# Reading a nanobody interface through single swaps

The target is a carboxymuconolactone decarboxylase-like domain-containing protein.

Target sequence: MNCQDIEKIGKIQSDRKTANEFYSKNSEVYRSFVSMERKTYSNGELEKRYKEMIAIGISIIINCESCLEWHIKEALRSGASEKQIIEAIEVGIEMGGGPATVSARFAMKVLKYYQQKA

Starting nanobody, numbered sequentially along the chain: EVQLVESGGRLVRTGGSLRLSCAASGRIDDDFFFGWFRQAPGKEREVVAAILWSSGGTWHADFVKGRFTISRDNAKNTVYLQMNSLKPEDTAVYYCAANDYADLKPEKYDYWGQGTQVTVSS

Co-folded model of the target and the binder:
Amino acid sequence: MNCQDIEKIGKIQSDRKTANEFYSKNSEVYRSFVSMERKTYSNGELEKRYKEMIAIGISIIINCESCLEWHIKEALRSGASEKQIIEAIEVGIEMGGGPATVSARFAMKVLKYYQQKA
Amino acid sequence: EVQLVESGGRLVRTGGSLRLSCAASGRIDDDFFFGWFRQAPGKEREVVAAILWSSGGTWHADFVKGRFTISRDNAKNTVYLQMNSLKPEDTAVYYCAANDYADLKPEKYDYWGQGTQVTVSS
């Protein structure tokens, strides 16, 4: 994984942190969204890891790189395996066709970022 | 809030080995990204290697690949740099640094150690 990929992922993380701090202070609508998000990705009849993998597939279709970075991280933290996440990406590719394969290239880089070992 | 203390720098002969340690204290979040940087006299600081605290994922600069290895021990809150096949060109002050997001540029790191001198003699 090259330095450009690491810096791109870091930029996504940094921008999210800055924006979340700004909007949480300045927007009731944004705070309501954060509350909705928290409830959506809580364990229910469908465990969090499966909800996160659904979100990965959706993120492939809408080509949201920040969403891919977030939901892949949260899927891994909630116990999803790399193979399970690849299958979630495959659902996105099947539903989205050729353009969805472009989003999958970035998703691969996020997986490698979180799975690398010293 | 995070304090970093390097140790292990010393004089070694060309071809020798050395292990640097970076002890971290304070709050270390899962998202913390640690780097080893070096600065030779009259030169800018440059990244040597970096590691994601939570997963142990690593990156190494091309000029040290196969010779240096970054690692960490979460239980001891310590980051290491194993340096093998040392060359005179590796002579520098080595710094441990940390940031709460991924980056390889020294100006992006918020927390720095004091540095440890590594000198490689012929």

Every structure and outcome here comes from computed predictions, with no affinity measured.

## Lys105Ser

Swapping Lys105 for serine in the nanobody's CDR3 loop reduces predicted binding. A long, positively charged side chain becomes a short, neutral one. Neither this mutant nor the starting nanobody can be placed reliably on the target, so contacts cannot explain the difference. The starting sequence remains the working design, the one each new mutant is made from and compared with.

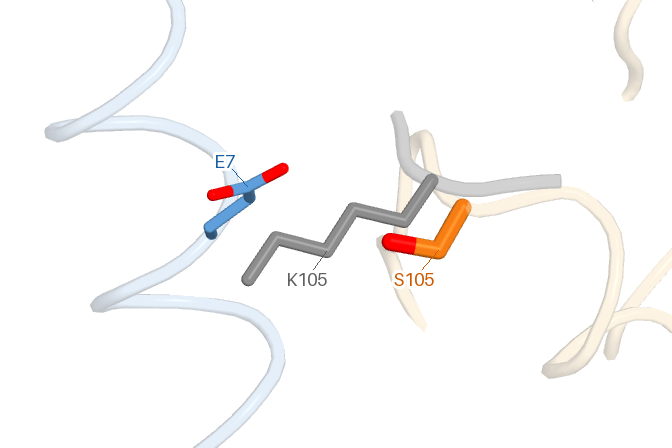
Lys105Ser and target Glu7, with the old side chain in gray, the new one in orange and the target in blue. Each close-up shows one of several predicted models, with close polar atoms joined by dashes; the text follows the consensus of the predictions, so the two can differ.

## Leu52Tyr

Leu52Tyr, in CDR2, gives a poorer predicted binder. Tyrosine brings a larger, flatter side chain and a polar hydroxyl, but the binding mode stays too uncertain to say whether either is responsible. Leu52 is kept.

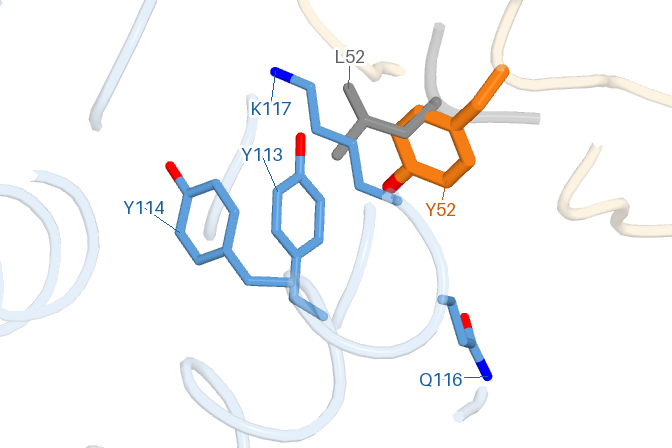
Leu52Tyr with target Tyr113, Tyr114, Gln116 and Lys117.

## Ala102Met

In CDR3, Ala102Met is expected to reduce affinity. Methionine's flexible chain needs more room than alanine's methyl group, though without a dependable model of either complex, crowding is only a guess. The working design keeps alanine.

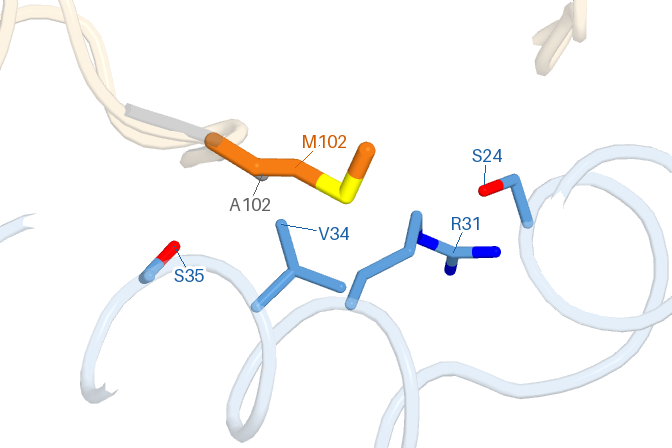
Ala102Met, with the old binder laid onto the new pose, and target Ser24, Arg31, Val34 and Ser35.

## Ala102Leu

With leucine at the same position, predicted binding is also reduced, and the nanobody's placement is still unresolved. Branched and unbranched hydrophobic side chains both fare worse than alanine, which suggests a preference for something small. Ala102 stays.

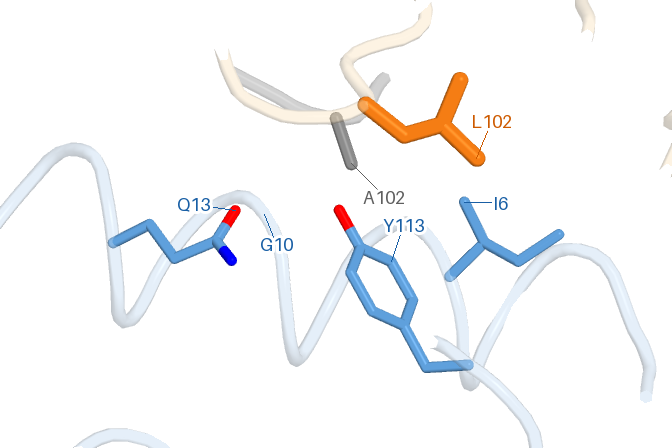
Ala102Leu with target Ile6, Gly10, Gln13 and Tyr113.

## Phe33Pro

The CDR1 mutant Phe33Pro is a poorer predicted binder and is set aside. Proline removes an aromatic ring and restricts the loop's backbone. Either could matter, but there are no trustworthy contacts to tell them apart.

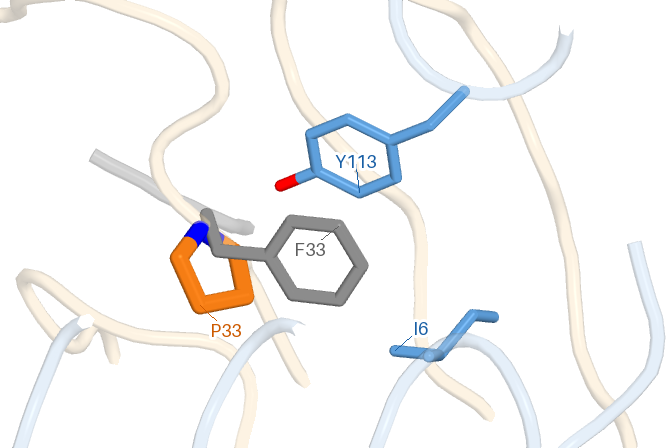
Phe33Pro with target Ile6 and Tyr113.

## Asp100Tyr

Replacing Asp100 with tyrosine in CDR3 lowers expected affinity. The swap trades a compact negative charge for a bulky, neutral ring. Neither version settles convincingly on the target, so the cause remains open, and Asp100 is retained.

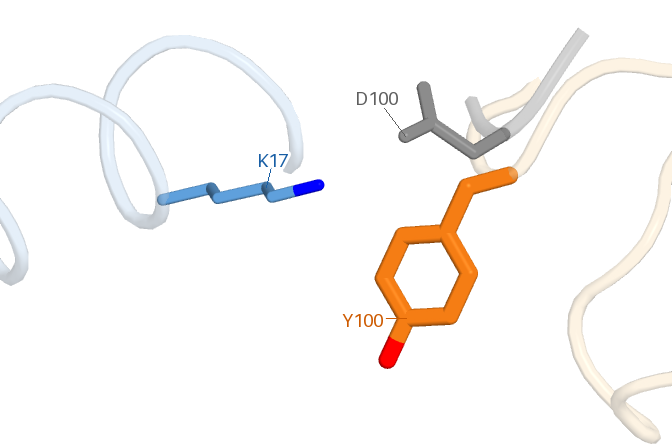
Asp100Tyr with target Lys17.

## Gly57Phe

Gly57Phe, in CDR2, greatly improves predicted binding. The glycine version has no well-defined place on the target, whereas the mutant does, with its new ring resting against target Met1, Ile6 and Tyr113.

These residues come from opposite ends of the target chain and together offer a largely hydrophobic surface. Glycine has no side chain to cover it, while a broad phenyl ring can span it and plausibly anchors the nanobody. This mutant becomes the working design.

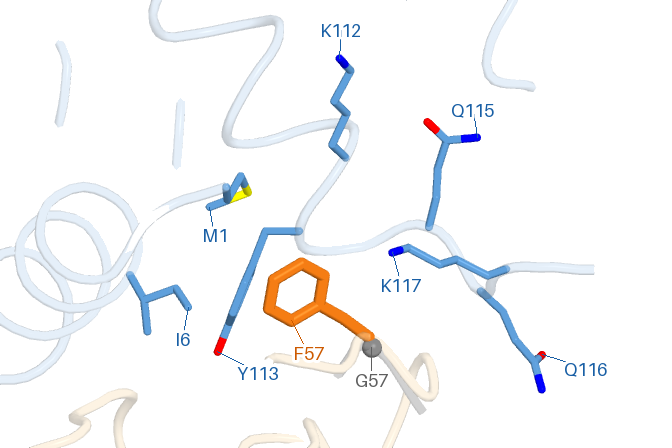
Gly57Phe with target residues including Met1, Ile6 and Tyr113.

## Ser55Leu

Nearby in CDR2, Ser55Leu is expected to reduce affinity sharply. Ser55 makes a hydrogen bond to the backbone of target Tyr113 and lies against target Tyr114. Leucine still touches Tyr114, but its side chain cannot make that bond.

The binder's Phe57 gains a contact with target Gln116, which evidently does not compensate. A bulky, nonpolar group may fit badly so close to the target's polar backbone. Serine stays.

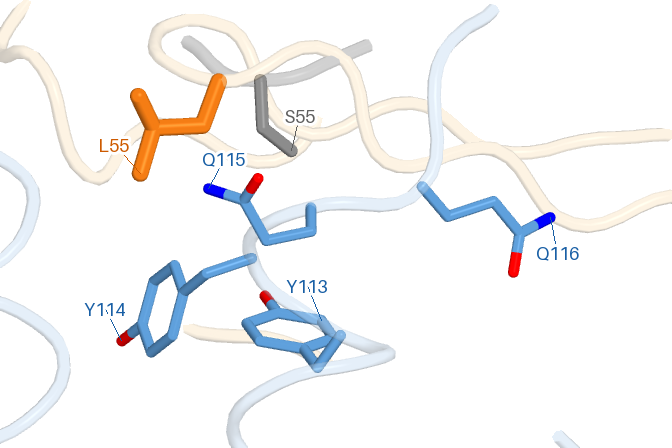
Ser55Leu with target Tyr113, Tyr114, Gln115 and Gln116.

## Phe57Leu

Phe57Leu makes a far poorer predicted binder. Leucine still meets target Met1 and Tyr113 but no longer reaches Ile6. Elsewhere, binder Phe33 loses contact with target Tyr113, and binder Lys105 with target Glu7.

Hydrophobicity alone seems insufficient here. The ring's reach may also help to seat the other loops, and the working design keeps it.

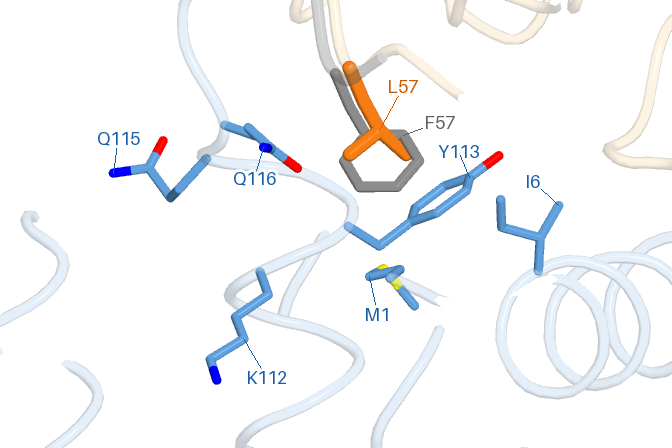
Phe57Leu with target residues including Met1, Ile6 and Tyr113.

## Phe57Ile

Predicted binding falls steeply with Phe57Ile as well. Isoleucine retains target Met1 and Tyr113 and misses Ile6, while binder Lys105 again parts from target Glu7. Moving the branch closer to the backbone apparently does nothing to replace the ring's flat surface, so Phe57 remains.

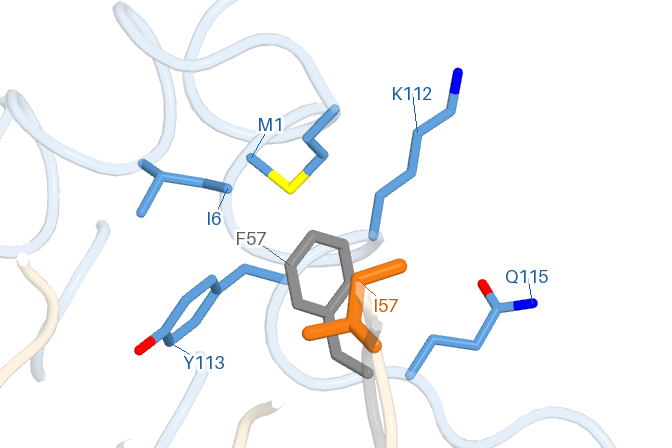
Phe57Ile with target Met1, Ile6, Lys112, Tyr113 and Gln115.

## Ala102Arg

Back in CDR3, Ala102Arg greatly reduces predicted binding. In the working design, Ala102 sits against target Tyr113 and its backbone hydrogen-bonds to target Gln13. With arginine, the complex can no longer be modelled with confidence.

A backbone held this close to the target probably leaves little space for a long, charged side chain. A size limit would also fit the methionine and leucine results on the starting sequence. Alanine is kept.

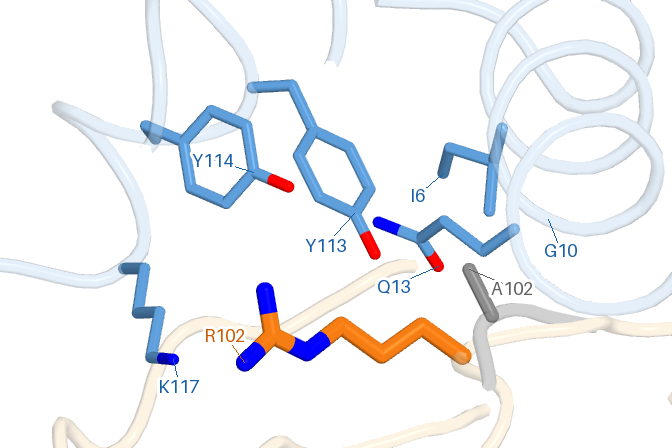
Ala102Arg with target residues including Ile6, Gly10, Gln13 and Tyr113.

## Ser55Ile

The CDR2 mutant Ser55Ile is a much poorer predicted binder. Like leucine, isoleucine preserves the contact with target Tyr114 and gives up the hydrogen bond to the backbone of target Tyr113. The repeated pattern suggests that larger, wholly nonpolar side chains do not suit this spot, and the swap is dropped.

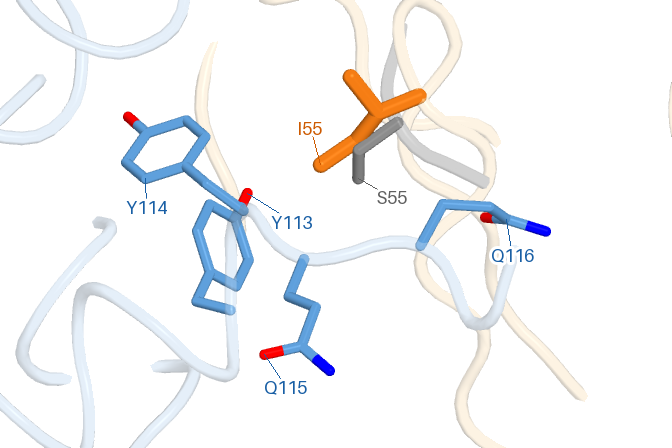
Ser55Ile with target Tyr113, Tyr114, Gln115 and Gln116.

## Asp103Thr

Asp103Thr, in CDR3, is expected to enhance affinity. Aspartate puts a negative charge close to target Glu7, which is also negative. Threonine is neutral and forms a hydrogen bond with that glutamate, and the backbone of the binder's neighboring Leu104 gains one to it too.

The likely benefit is that repulsion gives way to hydrogen bonding, although this swap cannot separate the two effects. Thr103 joins Phe57 in the working design.

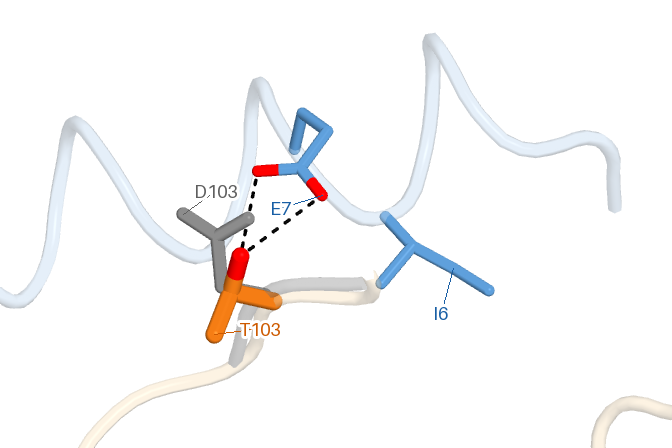
Asp103Thr with target Ile6 and Glu7.

## Phe57Pro

Phe57Pro reduces predicted binding relative to the updated working design. Proline contacts target Tyr113 and Tyr114, leaving Met1 and Ile6 behind. Binder Ser55 also loses both its hydrogen bond to the Tyr113 backbone and its contact with Tyr114.

Proline's compact ring seems unable to bridge the hydrophobic patch, and its constrained backbone may disturb the rest of CDR2. Phenylalanine stays.

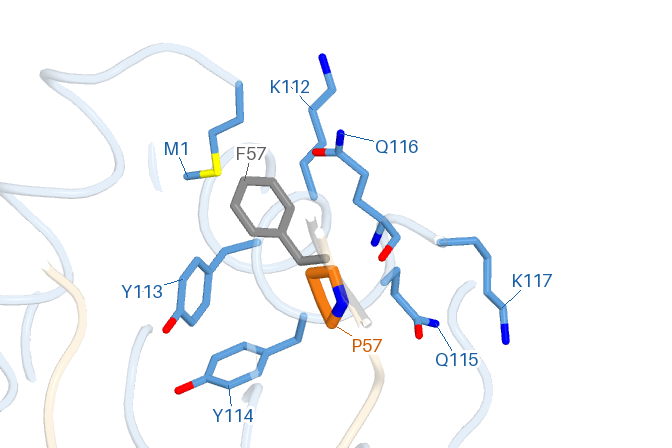
Phe57Pro with target residues including Met1, Tyr113 and Tyr114.

## Phe57Leu alongside Thr103

With Thr103 in place, Phe57Leu again yields a poorer predicted binder, though by a smaller margin than before. Leucine keeps target Met1 and Tyr113 and loses Ile6, but this time no contacts disappear elsewhere.

The new hydrogen bonds in CDR3 may steady the rest of the interface. Even so, every replacement for Phe57 misses Ile6, which points to that contact as part of the ring's advantage. The working design is unchanged.

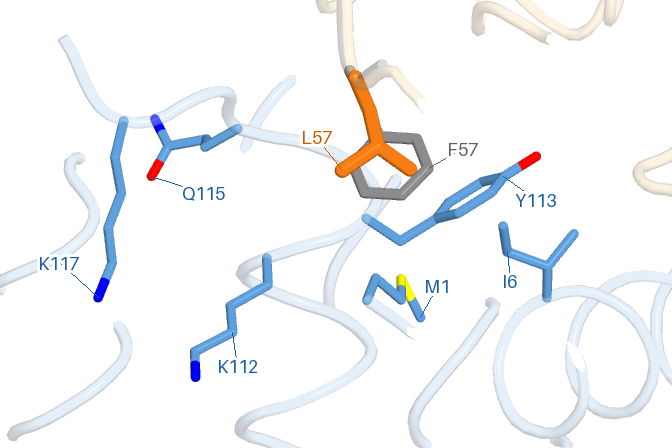
Phe57Leu with target Met1, Ile6, Lys112, Tyr113, Gln115 and Lys117.

## Ser55Thr

Ser55Thr leaves predicted binding essentially unchanged. Threonine stays against target Tyr114 but loses the hydrogen bond to the backbone of target Tyr113. Over in CDR1, binder Asp31 gains a salt bridge with target Lys17.

Losing that hydrogen bond therefore cannot by itself explain the leucine and isoleucine results. Threonine may be tolerated because it is small and polar, or the new salt bridge may compensate. This mutant also has Thr103, which those two lacked. With no clear gain, Ser55 is retained.

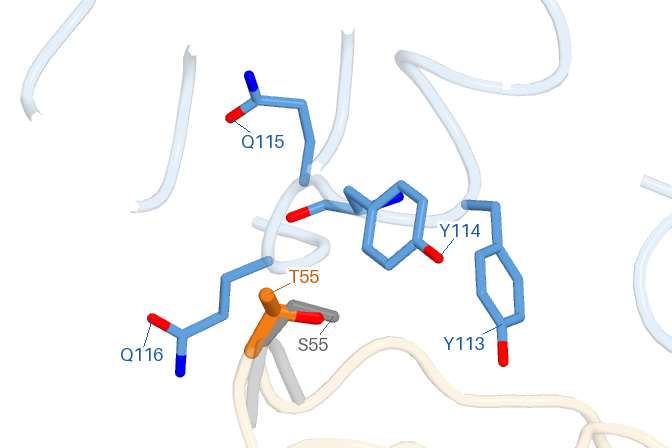
Ser55Thr with target Tyr113, Tyr114, Gln115 and Gln116.

## Phe33Ala

In CDR1, Phe33Ala is expected to reduce affinity severely. Phe33 presses against target Ile6 and Tyr113, sharing them with binder Phe57. Cutting it back to a methyl group leaves the nanobody without a reliable binding mode, which suggests that the patch needs both rings. The swap is not carried forward.

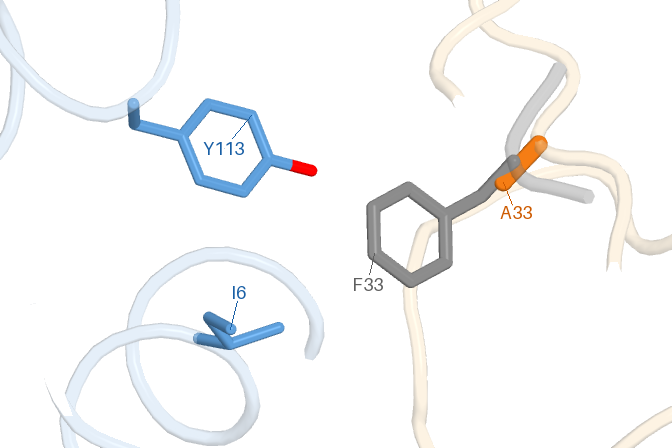
Phe33Ala with target Ile6 and Tyr113.

## Gly57Phe and Asp103Thr together

The best design of the series carries Gly57Phe and Asp103Thr. It is a far better predicted binder than the starting nanobody, and its interface is modelled with confidence.

Final sequence: EVQLVESGGRLVRTGGSLRLSCAASGRIDDDFFFGWFRQAPGKEREVVAAILWSSGFTWHADFVKGRFTISRDNAKNTVYLQMNSLKPEDTAVYYCAANDYATLKPEKYDYWGQGTQVTVSS

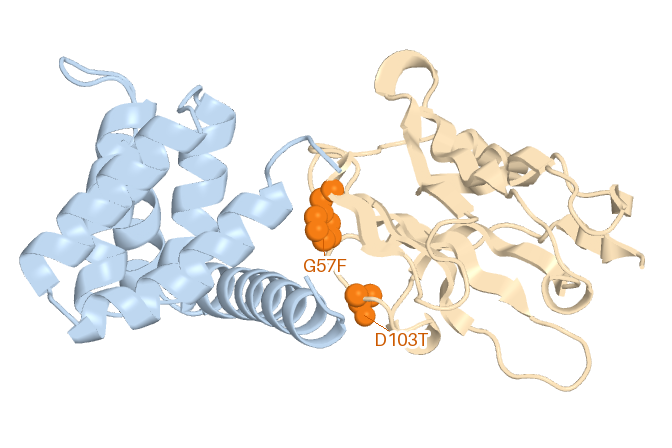
The whole final complex, with the target in pale blue, the binder in pale orange and the side chains from Gly57Phe and Asp103Thr as orange spheres.

## What this target wants from a binder

Above all, the predictions favor aromatic cover for target Ile6 and Tyr113, supplied by phenylalanines at binder positions 33 and 57. Around them, binder Leu52 meets target Tyr113 and Tyr114, while binder Trp59 and Leu104 cover target Cys3 and Ile6. Binder Tyr101 lies along the target helix at Gly10, Gln13 and Ser14. Positions 59, 101 and 104 are never varied, so their roles rest on modelled contacts alone.

At the polar contacts, the models favor complementary chemistry. A neutral hydrogen-bond donor, threonine, suits binder position 103 opposite target Glu7. Acidic residues face the target's positive charges, with binder Asp31 pairing with Lys73 and Arg77, and binder Asp100 with Lys17. Binder Ser54 and the backbone of Asp30 add hydrogen bonds to target Arg77.

Where the loops run close to the target, small residues are preferred: alanine at binder position 102, and serine or threonine at 55. The predictions argue against bulk at either site, against a negative charge beside target Glu7, and against trading either phenylalanine for a smaller, nonaromatic side chain.